The starting design was a helical minibinder of 63 residues, set against the strands and loops of its target, GDP-mannose pyrophosphatase.

Target: MNANTKAPVVTTLLSTRFFDVIDVNDGTRPEGQGYKIIREPRPVNGVVVVPVLPDGRLVLASLMRRAIGQMSIEFPRGKIDDDETPAEAAVRELLEETGMVALQTIEIGKLHSNTSLLSSAVSVCIVEVSGDVSGETDGEVDKIMIKTRQDVQHMILRGEITDGHTLSALTLLSCHEDT

Starting binder: MTEKELRSLVKKLVRALLSADGSEEIEEELKAEFPNDDDYEAASIAADMILDLGEEDIEKFLS

The binder's first helix lay across the target's L13, L14 and V21. Its third helix covered the target's F19, I38 and L117, while the following loop and fourth helix met target F18. Acidic binder side chains paired with the target's R17, R29 and K36. All structures here were modelled, and all effects on binding were predicted from those models, not measured.

## Mutant 1: L18→A, L53→I

Binder L18, in the first helix, had no steady target contact, while loop residue L53 rested on target F18. Predicted binding was about unchanged, and the start remained the incumbent, the design to beat. I53 still met F18, suggesting that a similar hydrocarbon could serve there, though binder D38 lost its salt bridge to target R29.

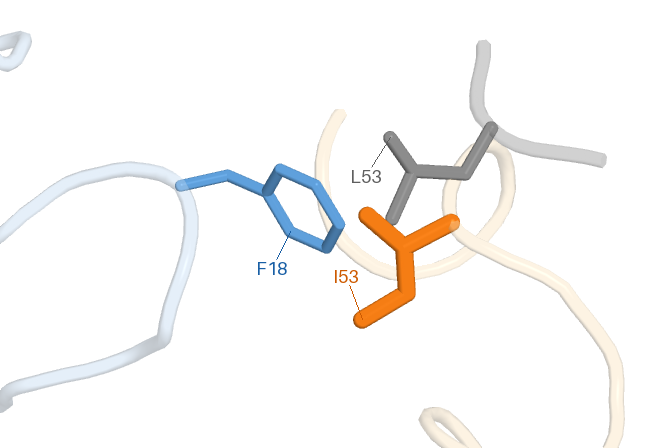
L53→I beside target F18, with the old side chain gray, the new one orange and target residues blue. Only one of the repeated predictions is pictured each time, with dashes for its possible hydrogen bonds; the text goes by what most predictions agree on, which may be fewer bonds.

## Mutant 2: L18→W, A46→L

A replacement at the noncontacting L18 accompanied one at A46, which sat against target F19 from the third helix. This was a poorer predicted binder. It could not be placed reliably, so crowding at F19 was only a possible explanation.

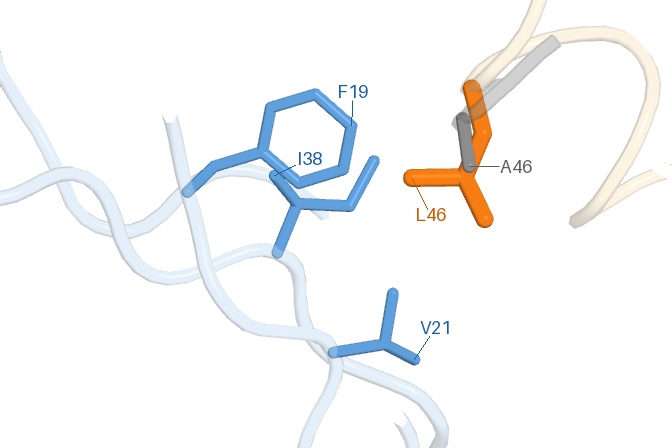
A46→L with target F19, V21 and I38.

## Mutant 3: L6→F, L17→R

In the first helix, L6 touched target L13 and V21, and L17 had no regular partner. The pair gave a far better predicted binder and became the incumbent. F6 also reached target L14, binder R7 gained a hydrogen bond to the target's S15 backbone, and binder D48 met target A67. Since the new arginine made no steady contact, the broader aromatic cover over the strands seemed the likelier cause, although it was not tested alone.

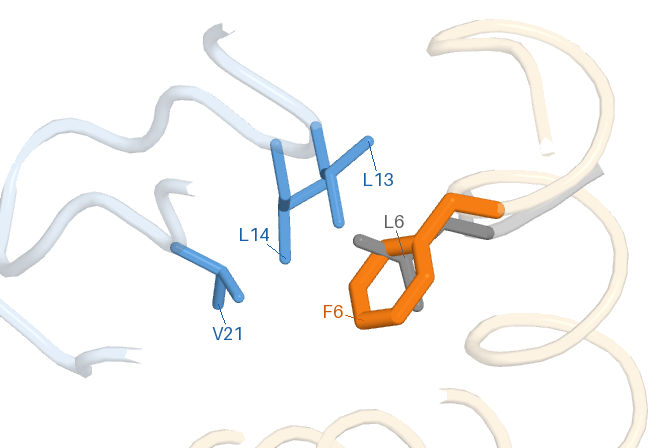
L6→F with target L13, L14 and V21.

## Mutant 4: E3→Q, D52→E

First-helix E3 lay against target L13, and third-helix D52 formed a salt bridge with target R65. The mutant was a comparable predicted binder and was not kept. Q3 held L13 and hydrogen-bonded to the target's T12 backbone, but E52 only grazed target R65 and R77, and binder R7 lost its hydrogen bond. Gains and losses may have cancelled.

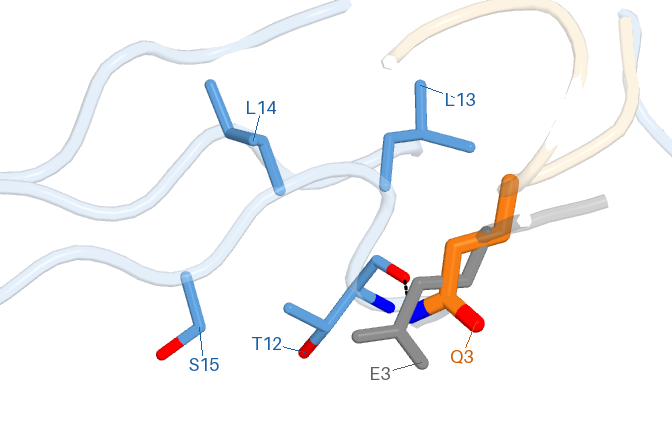
E3→Q with target T12, L13, L14 and S15.

## Mutant 5: E3→D, D52→N

The same positions, facing target L13 and R65, received a shorter acid and a neutral amide. The result was a poorer predicted binder. D3 stayed on L13, but N52 had no steady partner, and contacts with target S15, A67 and L118 lapsed elsewhere. Removing the charge opposite R65 was a plausible cost, inseparable here from the shortening at position 3.

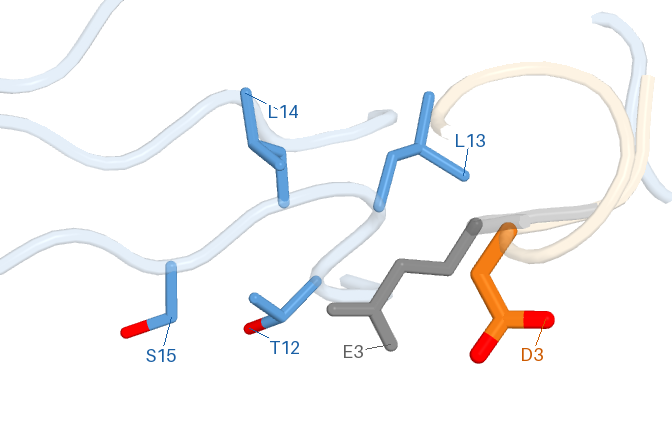
E3→D with target T12, L13, L14 and S15.

## Mutant 6: F6→Q, R7→A

F6 covered target L13, L14 and V21, while R7 leaned on L14 and bonded to the target's S15 backbone. Replacing both made a poorer predicted binder. Q6 no longer reached L14, and A7 merely brushed the strand. New contacts elsewhere apparently did not repay the lost nonpolar cover and hydrogen bond.

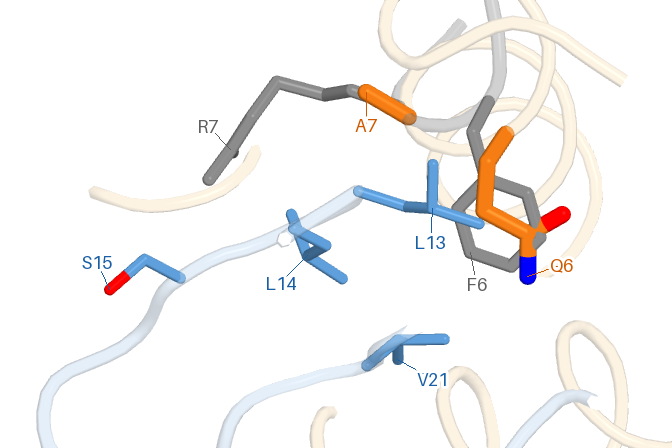
F6→Q and R7→A with target L13, L14, S15 and V21.

## Mutant 7: D48→E, L53→V

Third-helix D48 touched target A67; L53 met target F18 and made a backbone hydrogen bond to target R66. The prediction hardly moved, so the incumbent stood. E48 only skimmed R66 and A67, while V53 kept F18 without the hydrogen bond, again suggesting tolerance for a branched hydrocarbon there.

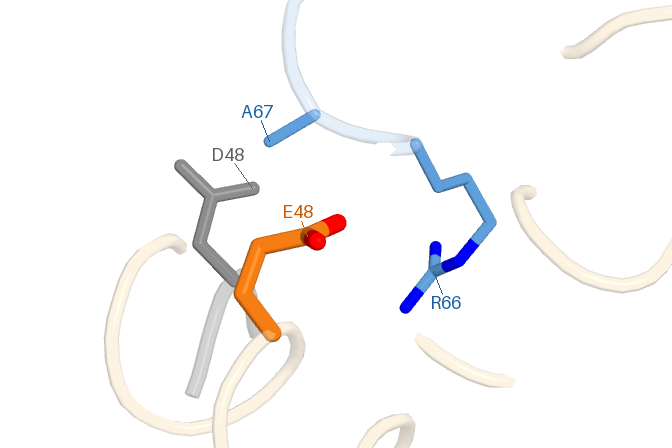
D48→E with target R66 and A67.

## Mutant 8: A46→E, F61→L

A46 faced target F19, and fourth-helix F61 lay on target L14 and T16. This mutant was a far poorer predicted binder, with no dependable placement. Pressing a charge against F19 could have hurt, as could losing the binder's aromatic ring, but there were no reliable contacts to decide between them.

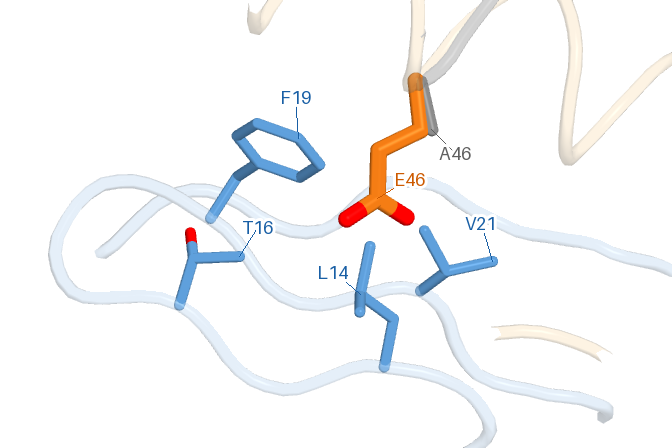
A46→E, laid onto the incumbent's pose, with target L14, T16, F19 and V21.

## Mutant 9: D38→E, I58→D

Third-helix D38 paired with target R29, while fourth-helix I58 scarcely reached target R66. An equivalent predicted binder resulted, and neither replacement was retained. E38 preserved its salt bridge and D58 added one to R66, but binder R7 lost its hydrogen bond and binder D57 left target F18. Those losses, or the cost of stripping water from charges, may have offset the new pairing.

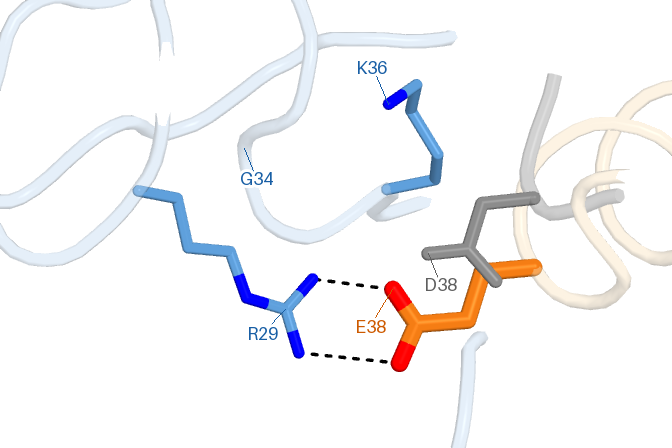
D38→E with target R29, G34 and K36.

## Mutant 10: D48→M, M49→I

D48 rested on target A67, and its neighbour M49 spanned target F19, I38 and L118. Together the replacements produced a poorer predicted binder. M48 found no steady partner, I49 missed L118, and binder L51 lost a backbone hydrogen bond to target R66. Methionine's longer reach may have mattered at 49, though either replacement could have been responsible.

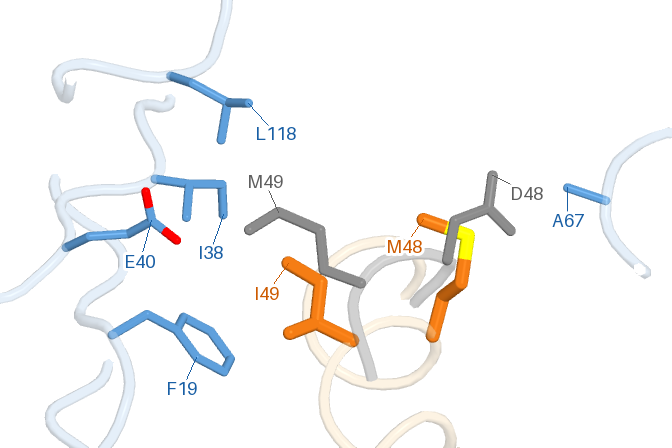
M49→I and D48→M with target F19, I38, E40, A67 and L118.

## Mutant 11: V10→L, D48→N

First-helix V10 only just reached target L14, and D48 sat on target A67. This was a better predicted binder and took over as incumbent. L10 settled against L14, N48 kept A67, and binder E3 gained contact with L14 and a hydrogen bond to the target's S15 backbone. Leucine probably filled a gap, although neutralizing position 48 could also have contributed.

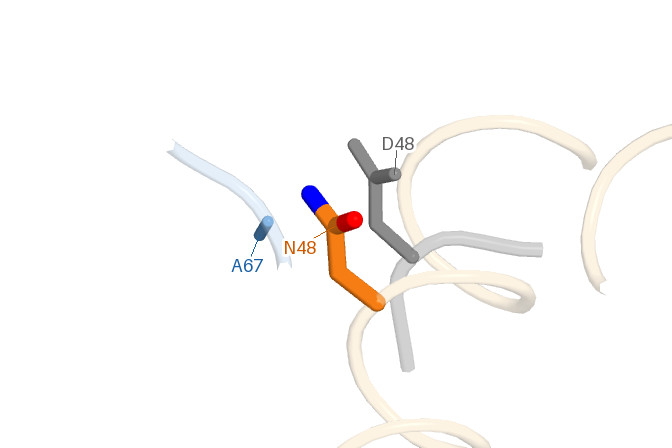
D48→N with target A67.

## Mutant 12: L53→A

The loop leucine on target F18 was trimmed to alanine, leaving a poorer predicted binder. A53 still touched F18, but binder E3 lost its hydrogen bond. Given the earlier tolerance of isoleucine and valine, a methyl group probably covered too little of the ring.

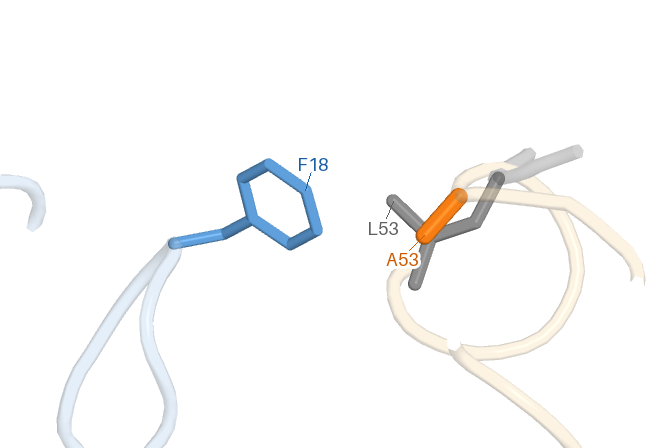
L53→A with target F18.

## Mutant 13: A46→M

Here the alanine against target F19 became a long, flexible methionine. A far poorer predicted binder followed, and its position on the target was uncertain. As methionine is also nonpolar, size seemed the likeliest problem.

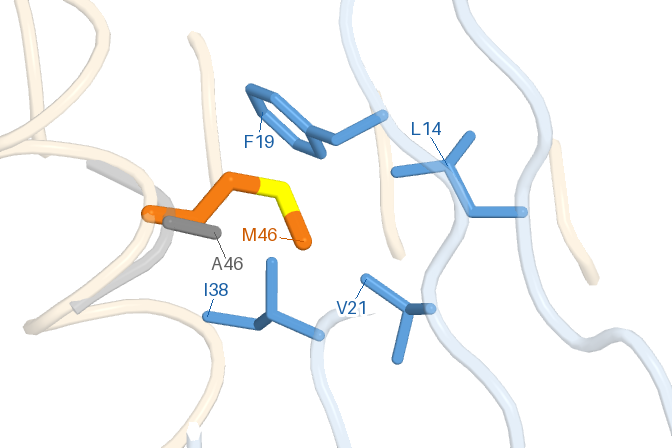
A46→M with target L14, F19, V21 and I38.

## Mutant 14: I45→G

Third-helix I45 lay against target I38 and L117. Removing its side chain gave a better predicted binder, which became the incumbent. G45 made only glancing contact with those residues, so the contacts did not explain the gain. Less bulk might have let the helix seat more comfortably, despite glycine's usual cost to helix stability.

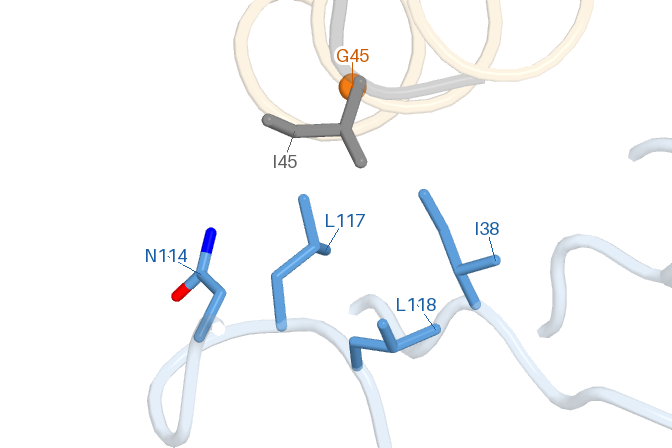
I45→G with target I38, N114, L117 and L118.

## Mutant 15: F6→L, A42→I

F6 spanned target L13, L14 and V21, and third-helix A42 touched target K36. The mutant came out a poorer predicted binder. I42 reached target V21, K36, I37 and I38, but L6 held only L14, which binder L10 no longer met. A looser first helix may have outweighed the added contacts, or isoleucine may have acted as a wedge.

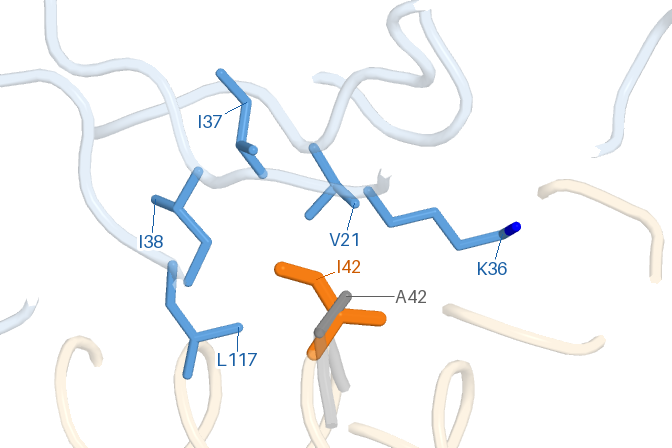
A42→I with target V21, K36, I37, I38 and L117.

## Mutant 16: A46→L

Leucine again replaced the alanine on target F19, this time alone. It made a far poorer predicted binder, for which no trustworthy pose emerged. Like the other replacements at 46, it suggested too little room for a larger side chain.

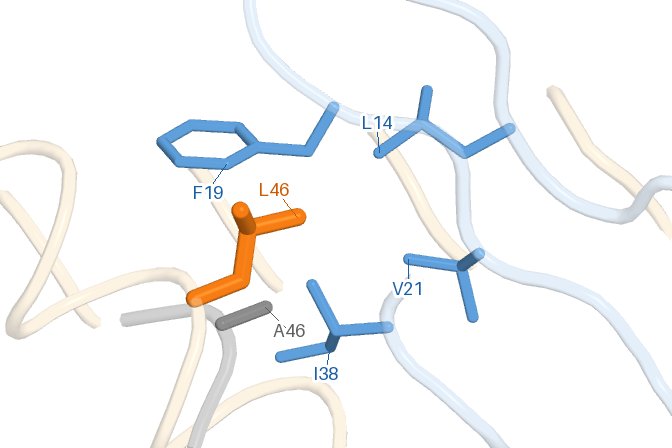
A46→L with target L14, F19, V21 and I38.

## What the predictions favored

The best design was mutant 14, a far better predicted binder than the start, with a confidently modelled interface. It carried L6→F, V10→L, L17→R, I45→G and D48→N.

Final binder: MTEKEFRSLLKKLVRARLSADGSEEIEEELKAEFPNDDDYEAASGAANMILDLGEEDIEKFLS

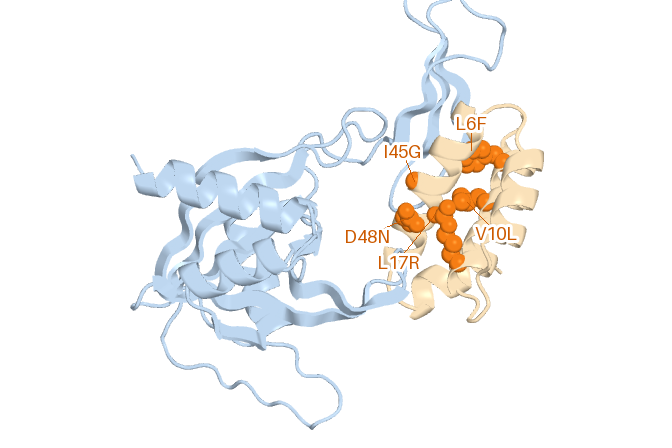
The final complex, with the target pale blue, the binder pale orange and side chains differing from the start as orange spheres.

Over the target's L13, L14 and V21, the predictions favored generous nonpolar cover: phenylalanine at binder position 6 and leucine at 10, though each arrived with a second replacement. Beside them, binder E3 and R7 hydrogen-bonded to the target's S15 backbone.

Near target F19 and I38 they favored small residues, glycine at binder position 45 and alanine at 46, alongside the longer nonpolar M49 and I50. Target F18 was suited by a branched hydrocarbon at binder position 53. Around these patches, binder D39, D52 and D57 paired with target K36, R65 and R17, and binder N48 met target A67; a mutant adding another salt bridge brought no net gain.

Above all, the predictions argued against enlarging binder position 46. They also disfavored alanine at 53 and, less certainly because the replacements were paired, giving up the ring at 6, the reach at 49 or the charge at 52.